# Questions and answers on a minibinder for a hemerythrin-like domain

The surface covered by this binder is a helical face of the target where greasy patches sit between charged side chains, several of them arginines. The target is the hemerythrin-like domain-containing protein from Betaproteobacteria, and the binder is a minibinder of 64 residues. Structures and binding outcomes here are all computed, not measured in a laboratory.

Target sequence: MRNPFSTETVGFDTPIAMLIACHDRVRHYAALLPKLAEHVSTHGADAEAARAAAAVLRYFDVAAPLHHQDEDDLLFPLLHERGDEALRGAIDELHAEHDVLGAQWQALRPALIALTEGRAATLGEDAARCFASDYPAHAAREELEVYPCVAVLLSTGELADIGRRMADHRSTQQVKK
Starting binder sequence: MSSSSLRQARKDVIEHQVKQFGGKKLFKLQEKLEKAFDEGNHEEFNKVAEELEDEFEELELQQQ

Predicted starting complex, target first:
Amino acid sequence: MRNPFSTETVGFDTPIAMLIACHDRVRHYAALLPKLAEHVSTHGADAEAARAAAAVLRYFDVAAPLHHQDEDDLLFPLLHERGDEALRGAIDELHAEHDVLGAQWQALRPALIALTEGRAATLGEDAARCFASDYPAHAAREELEVYPCVAVLLSTGELADIGRRMADHRSTQQVKK
Amino acid sequence: MSSSSLRQARKDVIEHQVKQFGGKKLFKLQEKLEKAFDEGNHEEFNKVAEELEDEFEELELQQQ
């Protein structure tokens, strides 16, 4: 059914809305990990585990790093320069959390790769749960403490420039065709 | 084999993304996905799911 009132298209012309949409995707994909870990522990490395592992790997290997790059390279530096001490402190902590989340992901990756290849592997249930909890908590903190400052600290022109640069990051990630 | 819990969770993620991106192509693929899921046609489900996941990646990388 076609929507007679099209909703705003989420894209690089609305960069904060795009970042929030990415957080929503992160929440959904991260939630697959505990379910995958439970599935593997009870059913082993079957075809369903392989396909779910592939979906999670595809998302966190590509889209999540781009999201962190957008923030670390484009958004956080401007807000950090212009914000008060509380905002700068929050940004410092959130920036450091990108490294922690990256390390958690790297620890999960080998088991997920094995599962995609049909090889026996154990996906750590505690590690999966921690990642599925820590990432949404990180995202929620950005949405509550950082993103609301954008309208106060950045101009419409600066936001447009951020959107263009986010698109530039993605053009180097073009899928082969 | 109680793979339906994991397949349901993957379906839920895909359907959320279809609503987020929108468009006739994605909604048609979602209808195929739902039909395959309801019929227990795992081969068709996985084929359509992968096609949808390909579309999402392309949409994320494209400039609107």
């Amino acid at each position: 059914m076609r929507n007679p009132f099209s909703t705003e298209t989420v894209g690089f012309d609305t960069p904060i809305a795009m970042l929030i949409a990415c957080h929503d995707r992160v929440r959904h994909y991260a939630a697959l990990l505990p379910k995958l870990a439970e599935h593997v522990s009870t059913h082993g490395a079957d075809a369903e585990a392989a396909r779910a592992a592939a979906a999670v790997l595809r998302y966190f290997d590509v889209a999540a790093p781009l999201h962190h790059q957008d923030e670390d390279d484009l958004l956080f530096p401007l807000l950090h320069e212009r914000g008060d001490e509380a905002l700068r402190g929050a940004i410092d902590e959130l920036h450091a959390e990108h490294d922690v989340l990256g390390a958690q992901w790297q620890a999960l990756r080998p088991a997920l790769i094995a599962l995609t290849e049909g090889r026996a592997a154990t996906l750590g249930e505690d590690a999966a749960r921690c990642f599925a909890s820590d990432y949404p908590a990180h995202a929620a903190r950005e949405e509550l403490e950082v993103y609301p400052c954008v309208a106060v600290l950045l101009s419409t022109g600066e936001l447009a420039d951020i959107g263009r640069r986010m698109a530039d990051h993605r053009s180097t990630q073009q899928v082969k065709k | 084999m109680s793979s339906s819990s994991l397949r349901q969770a993957r379906k839920d993620v895909i359907e959320h993304q279809v609503k987020q991106f929108g468009g006739k192509k994605l909604f048609k693929l979602q209808e195929k996905l739902e039909k395959a899921f309801d019929e227990g046609n795992h081969e068709e489900f996985n084929k359509v799911a992968e096609e949808l996941e390909d579309e999402f990646e392309e949409l994320e990388l494209q400039q609107q």

The starting binder lays its first and third helices on the target. On helix 1, L6 sits among the target's K35, L36, H39, E48 and A52, V13 meets H28, Y29 and L32, and F21 lies against R25. On helix 3, acidic residues face arginines: E50 pairs with R51, while D54 and E57 pair with R58. Each candidate below changes the working design, which is the best predicted so far.

## 1. S4→T with E60→I

Problem: In the starting binder, S4 lies in the loop before helix 1 and has no steady contact with the target. E60, on helix 3, forms a salt bridge with the target's R25 and touches A63. Is binding diminished in the S4→T, E60→I variant?

Solution: No; it is predicted to be enhanced, and both mutations enter the working design. I60 now rests against R25, Y59 and A63, while T4 only grazes K35. A greasy side chain probably suits the Y59 and A63 surface better than a charged one, though the two mutations are not separated.

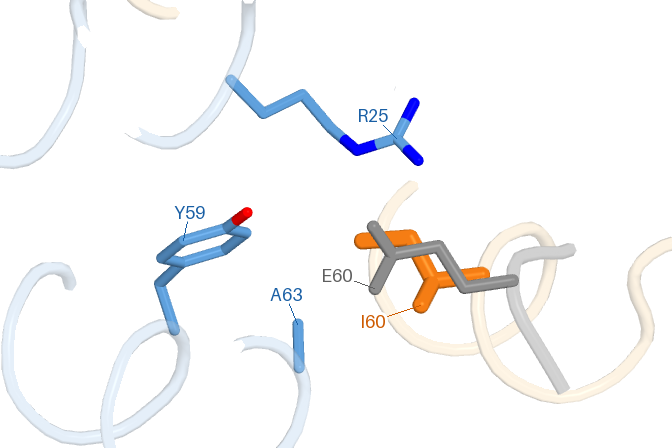
E60→I in close-up, with the old side chain gray, the new one orange and the target's R25, Y59 and A63 blue. Throughout, dashed lines are the polar contacts of just the one model drawn; the text goes by what most predictions agree on, which may be fewer bonds.

## 2. F21→A with E50→R

Problem: F21, on helix 1, lies against the target's R25. E50, on helix 3, forms a salt bridge with R51. Does the F21→A, E50→R variant hold on to the target more tightly?

Solution: Seemingly not; its predicted grip loosens greatly, and the working design stays as it was. The model gives no reliable placement for the variant, so new contacts cannot be read. One likely factor is charge, since R50 would put a positive group where E50 met a positive R51. The loss of the F21 ring may matter as well.

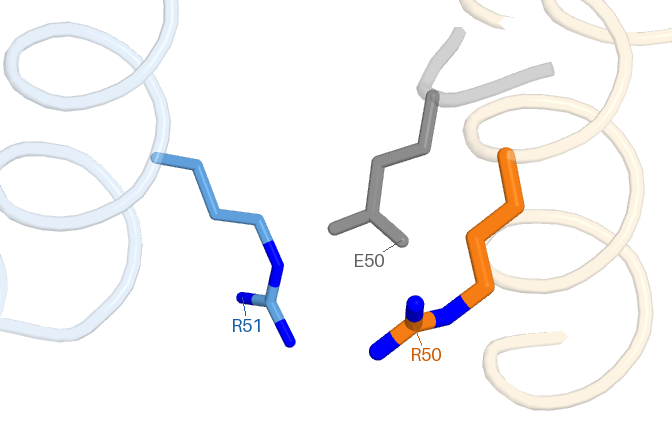
E50→R in close-up, laid onto the earlier design's pose, with the target's R51.

## 3. L61→E

Problem: L61, near the end of helix 3, nestles against the target's V62, Q173 and Q174. Suppose L61→E were introduced into the binder. What would happen to its binding?

Solution: It would probably weaken a great deal, according to the prediction, so L61 stays. E61 keeps only Q174, and I60 loses its contact with A63. H16 gains a hydrogen bond to H28, which does not make up the difference. The likely reason is that a charged side chain fits poorly where a greasy one sat, with no opposite charge among its contacts.

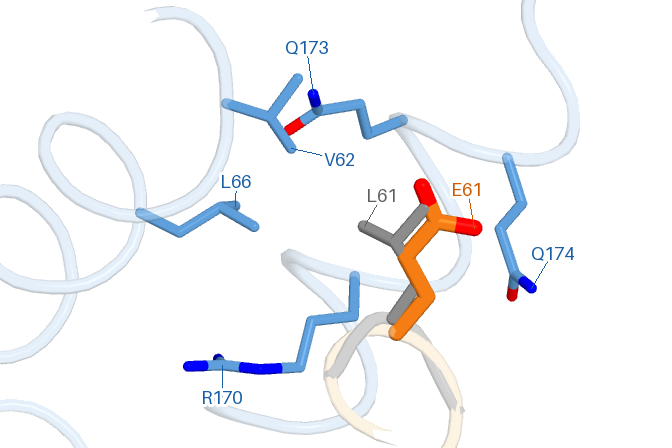
L61→E in close-up, with the target's V62, L66, R170, Q173 and Q174.

## 4. N46→F with I60→T

Problem: N46, at the start of helix 3, touches the target's R51. I60 sits against R25, Y59 and A63. Would N46→F together with I60→T strengthen how the binder grips the target?

Solution: No, the pair is predicted to weaken the grip, and the working design is unchanged. F46 reaches more of the surface, meeting A47, E48 and R51, but T60 makes only slight contact with R25 and R170, and L61 loses V62. The smaller, more polar threonine probably fills the site less well, though the share of each mutation is unknown.

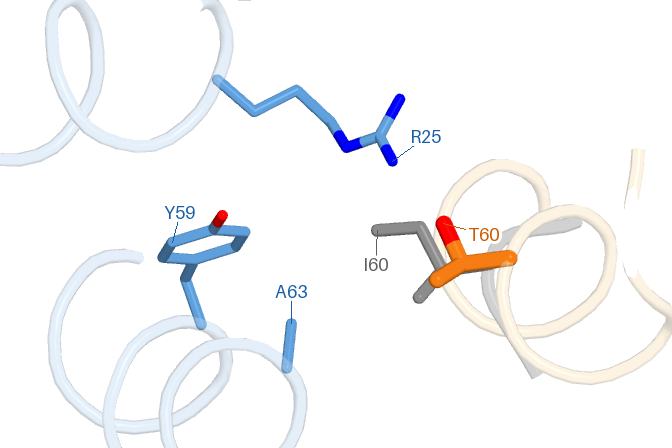
I60→T in close-up, with the target's R25, Y59 and A63.

## 5. A9→Q

Problem: A9, on helix 1, is a small residue resting against the target's K35. Is binding to the target diminished in the A9→Q variant?

Solution: Yes, the prediction has it diminished, and A9 is kept. On paper the new residue does more: the Q9 side chain hydrogen-bonds the backbone of A31 and touches L32 as well as K35, and L61 gains K177. The contacts therefore do not explain the result. A longer polar side chain may simply cost more to settle here than it returns.

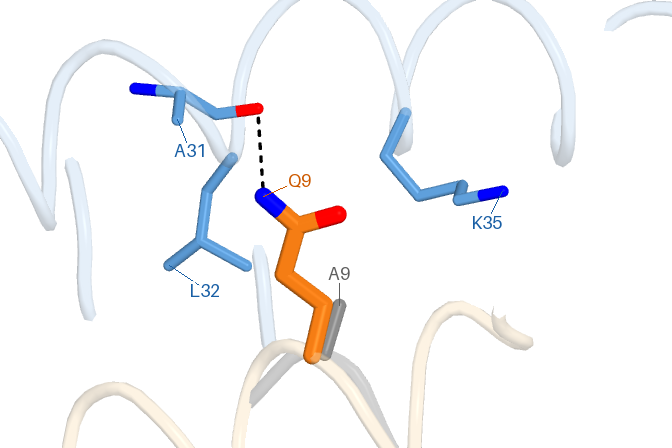
A9→Q in close-up, with the target's A31, L32 and K35.

## 6. E53→P with Q63→R

Problem: E53, in helix 3, comes only lightly near the target's A55 and R58. Q63, in the loop after that helix, touches M18. Does the E53→P, Q63→R variant hold on to the target more tightly?

Solution: Seemingly not; its predicted grip is far looser, and neither mutation is kept. The variant has no dependable modelled position, so its contacts are left unread. Proline is a poor fit inside a helix, and a disturbed helix 3 is the likeliest cause, although Q63→R is not cleared of blame.

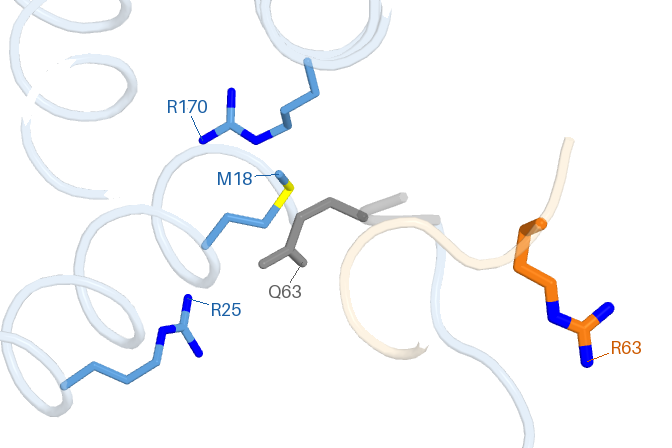
Q63→R in close-up, laid onto the earlier design's pose, with the target's M18, R25 and R170.

## 7. E57→F

Problem: E57, on helix 3, lies on the target's R58 and forms a salt bridge with it. Suppose E57→F were introduced into the binder. What would happen to its binding?

Solution: It would likely improve, by the model's reckoning, and F57 joins the working design. F57 still lies against R58, now without the salt bridge. Q20 loses a hydrogen bond to D24, and L61 loses V62. The contact changes alone do not account for a gain, but an aromatic ring can sit favorably against an arginine, which may outweigh the lost charge pair.

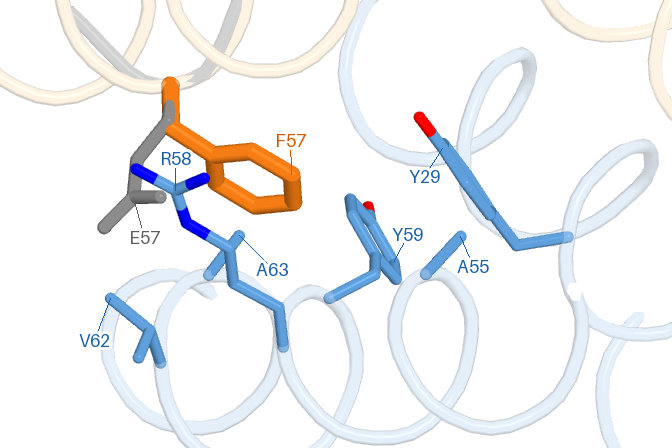
E57→F in close-up, with the target's Y29, A55, R58, Y59, V62 and A63.

## 8. N46→R with Q63→V

Problem: N46 touches the target's R51. The Q63 side chain hydrogen-bonds the backbone of A167 and also meets R170. Would N46→R together with Q63→V strengthen how the binder grips the target?

Solution: No, the predicted grip is much weaker, and the working design stands. R46 still touches R51, but now places like charge beside it. V63 meets M18, A167 and R170, without the hydrogen bond. Repulsion between the two arginines is a plausible cause, though the mutation at position 63 may contribute.

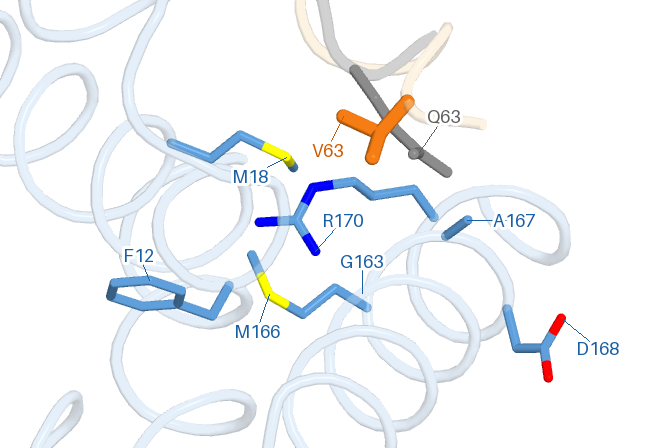
Q63→V in close-up, with the target's F12, M18, G163, M166, A167, D168 and R170.

## 9. Q17→L with L61→S

Problem: Q17, on helix 1, hydrogen-bonds the target's R25 and touches Y29. L61 rests on Q173 and Q174. Is binding diminished in the Q17→L, L61→S variant?

Solution: No, it is predicted to be essentially undiminished, but with no gain the working design keeps Q17 and L61. L17 still covers R25 and Y29 without the hydrogen bond, while S61 has only a faint contact with R170. Leucine's greasy bulk may make up for the lost hydrogen bond at position 17. The pair could also hide two opposing effects.

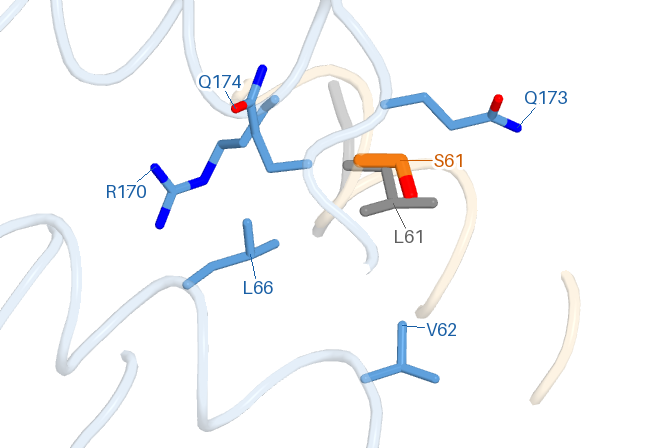
L61→S in close-up, with the target's V62, L66, R170, Q173 and Q174.

## 10. E50→K with E53→F

Problem: E50 forms a salt bridge with the target's R51. E53 is close to A55 and R58 but hardly engages them. Does the E50→K, E53→F variant hold on to the target more tightly?

Solution: Seemingly not; its grip is predicted to loosen severely, and both glutamates remain. Again the model offers no trustworthy placement, so there are no new contacts to describe. K50 would swap an attraction to R51 for a repulsion, a likely part of the loss. What F53 adds to it cannot be told.

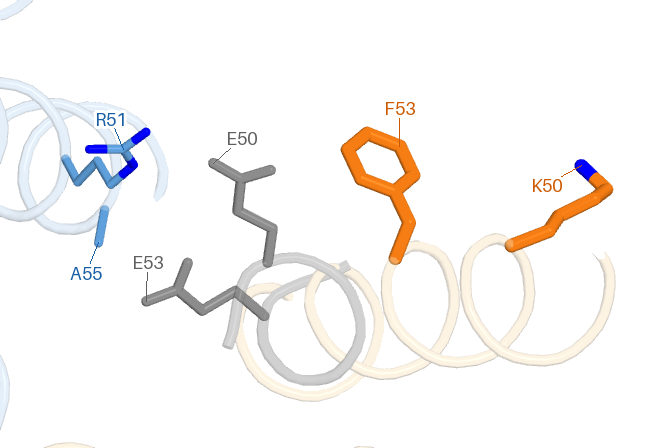
E50→K and E53→F in close-up, laid onto the earlier design's pose, with the target's R51 and A55.

## 11. V13→T with H16→F

Problem: V13, on helix 1, sits among the target's H28, Y29 and L32. H16, one turn further along, touches H28. Suppose V13→T and H16→F were introduced together. What would happen to binding?

Solution: It would likely improve, the prediction says, and both mutations enter the working design. T13 keeps all three of V13's contacts, and F16 covers D24 as well as H28. Q17 gains a hydrogen bond to Y29, while A9 loses K35 and I60 loses Y59. The aromatic ring of F16 probably makes a fuller contact with H28, but the pair is not separated.

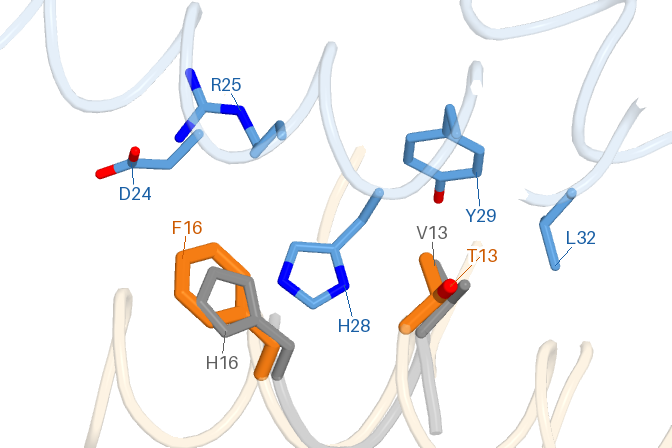
V13→T and H16→F in close-up, with the target's D24, R25, H28, Y29 and L32.

## 12. F57→D with I60→Y

Problem: F57 lies against the target's R58 and V62. I60 touches R25 and A63. Would F57→D together with I60→Y strengthen how the binder grips the target?

Solution: No, the variant is predicted to bind far more weakly, and the working design keeps F57 and I60. D57 forms a salt bridge with R58, and Y60 reaches R25, Y59 and A63, but Q20 no longer rests on R25. The small charged aspartate gives up the greasy contact with V62, a plausible reason. Y60 could also be at fault.

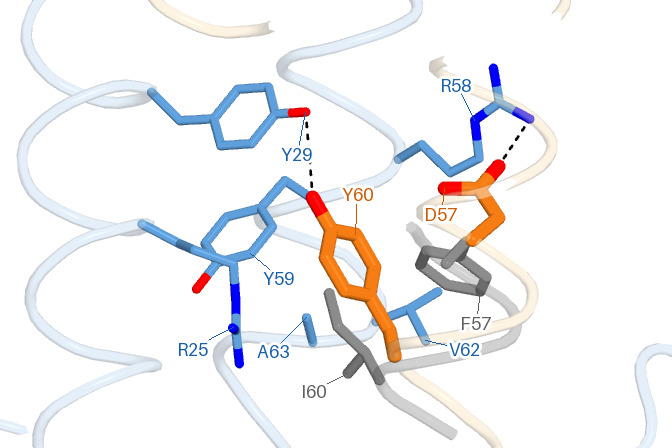
F57→D and I60→Y in close-up, with the target's R25, Y29, R58, Y59, V62 and A63.

## 13. Q20→L with D54→N

Problem: The Q20 side chain, on helix 1, hydrogen-bonds both the backbone of the target's A21 and R25. D54, on helix 3, forms a salt bridge with R58. Is binding diminished in the Q20→L, D54→N variant?

Solution: Yes, and by a wide margin in the prediction, so the working design is retained. L20 still touches A21 and R25 but cannot hydrogen-bond through its side chain. N54 replaces the salt bridge with a hydrogen bond to R58, and Q17 loses Y29. Fewer polar and charged links probably explain the drop, without showing which mutation costs more.

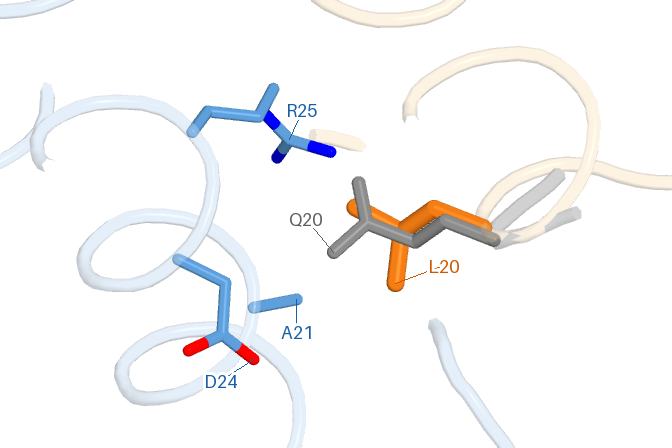
Q20→L in close-up, with the target's A21, D24 and R25.

## 14. R7→L with E50→Q

Problem: R7, on helix 1, forms a salt bridge with the target's E48. E50 forms one with R51. Does the R7→L, E50→Q variant hold on to the target more tightly?

Solution: Seemingly not; its predicted grip stays similar, and the working design is not replaced. Both salt bridges vanish. The backbone of L7 hydrogen-bonds E48, Q50 is only loosely near R58, and R10 ends up close to R51, like charge facing like. Charged groups give up water to pair, so these salt bridges may add little overall.

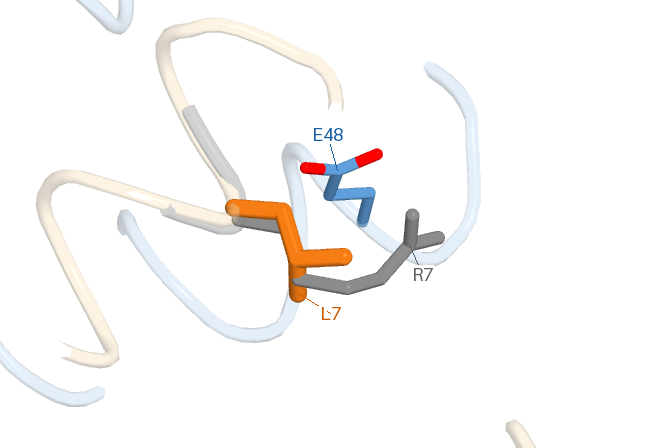
R7→L in close-up, with the target's E48.

## 15. R7→G

Problem: R7 again stands in its salt bridge with the target's E48, and this time it is the only residue changed. Suppose R7→G were introduced into the binder. What would happen to its binding?

Solution: Probably little change at all, by prediction, and R7 stays. The binder's pose shifts. The backbone of G7 hydrogen-bonds E48, and T4 now meets H39 and E48, with a hydrogen bond to the latter. These replacement contacts may offset the lost side chain.

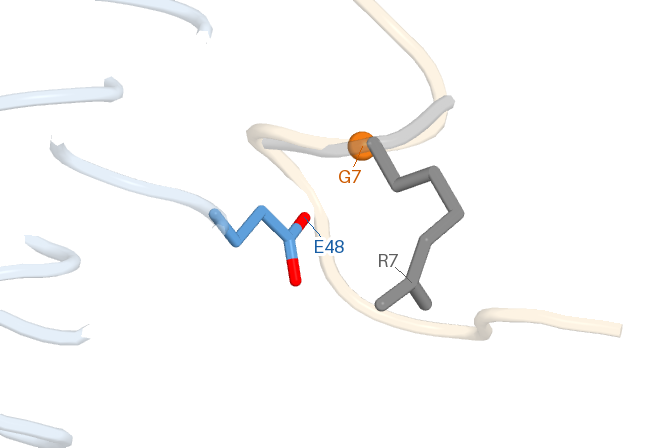
R7→G in close-up, with the target's E48.

## 16. F57→E with L61→A

Problem: F57 covers the target's R58 and V62, and L61 rests on Q174. Would F57→E together with L61→A strengthen how the binder grips the target?

Solution: No, it is predicted to weaken the grip substantially, and the working design is unchanged. E57 regains a salt bridge with R58 but loses V62, and A61 has little more than a brush with R170. I60 gains Y59. Both mutations remove greasy bulk, the likely reason, and their shares cannot be divided.

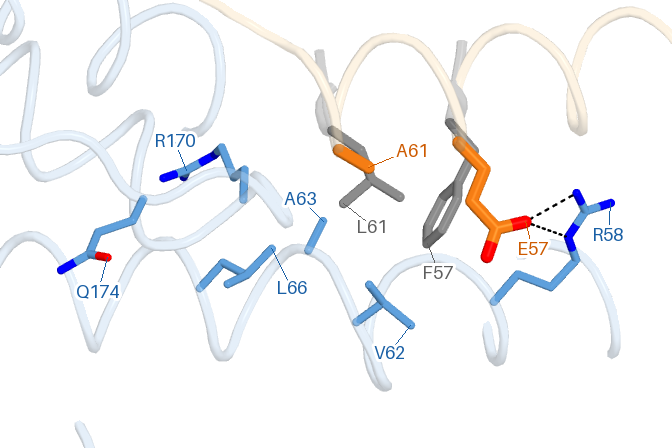
F57→E and L61→A in close-up, with the target's R58, V62, A63, L66, R170 and Q174.

## 17. F21→V

Problem: F21, on helix 1, lies against the target's R25. Is binding diminished in the F21→V variant, where nothing else changes?

Solution: Yes, it is predicted to be greatly diminished, and F21 remains. V21 makes only marginal contact with the target's F5, and Q20 also comes off R25. Valine is greasy but smaller and has no ring, so the aromatic face against the arginine is probably what is missed.

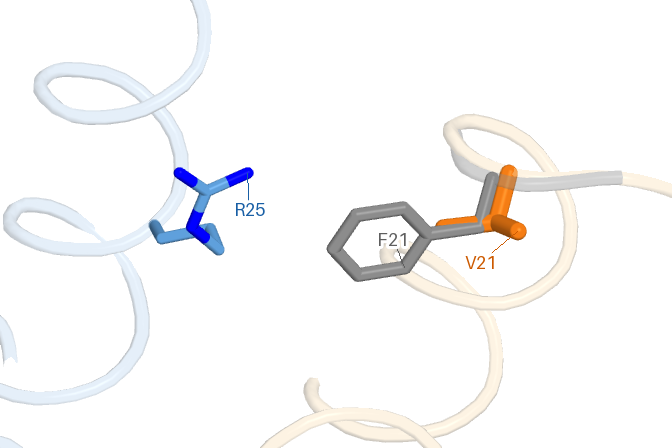
F21→V in close-up, with the target's R25.

## 18. D54→Q with I60→T

Problem: D54 forms a salt bridge with the target's R58, and I60 touches R25 and A63. Does the D54→Q, I60→T variant hold on to the target more tightly?

Solution: Seemingly not; its predicted grip loosens, and both original residues stay. Q54 has only a weak contact with R58, and T60 skims R25, A63 and R170. A lost charge pair and a smaller, more polar side chain both point the same way, and the effects remain combined.

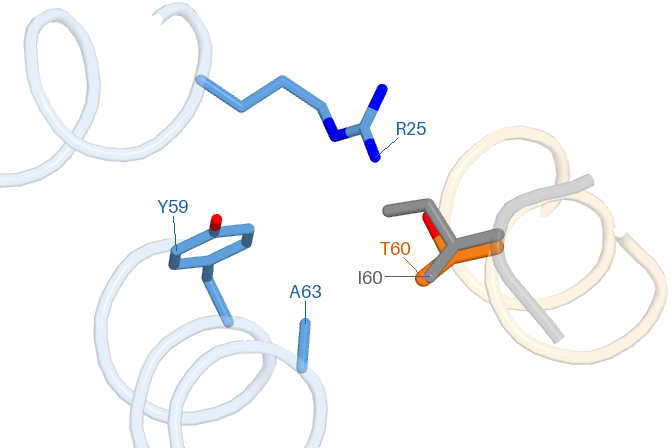
I60→T in close-up, with the target's R25, Y59 and A63.

## What does this target want from a binder?

The best design overall is the working design formed at candidate 11. It carries S4→T, E60→I, E57→F, V13→T and H16→F, and is predicted to bind far better than the starting binder.

Final binder sequence: MSSTSLRQARKDTIEFQVKQFGGKKLFKLQEKLEKAFDEGNHEEFNKVAEELEDEFFELILQQQ

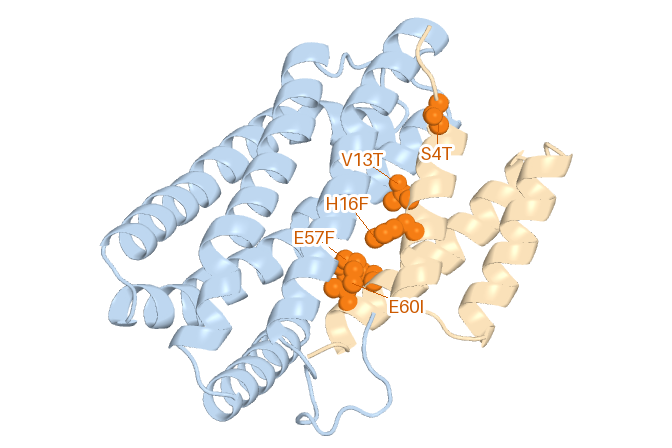
The whole final complex, with the target pale blue, the binder pale orange and the side chains that differ from the start shown as orange spheres.

On helix 1, the predictions favor an aromatic residue at position 21, against the target's R25. F21→V alone is very costly. F16 beside D24 and H28 is favored too, though it arrives together with T13. Q20, with its hydrogen bonds to A21 and R25, looks worth keeping, but its only test is shared with D54→N. Position 9 favors a small alanine over glutamine. Position 7 is tolerant, since the salt bridge of R7 with E48 can go at little predicted cost.

On helix 3, the predictions favor phenylalanine at 57, against R58 and V62. It improves on glutamate when changed alone, and both returns to an acid, each in company, fare far worse. Position 60 favors isoleucine near R25 and A63, as both variants with threonine lose ground, again in company. Position 61 should not carry a negative charge, while serine there is tolerated alongside Q17→L. D54, facing R58, is best left acidic, on evidence that is always shared.

What to avoid is clearest around the target's R51. The variants that put a positive charge at binder positions 46 or 50 all fare far worse, though never alone, while a neutral glutamine at 50 is tolerated alongside R7→L. Proline at position 53 is also a poor prospect. Overall, the predictions favor aromatic and greasy side chains laid over this arginine-rich face, with acids kept only where they earn their place.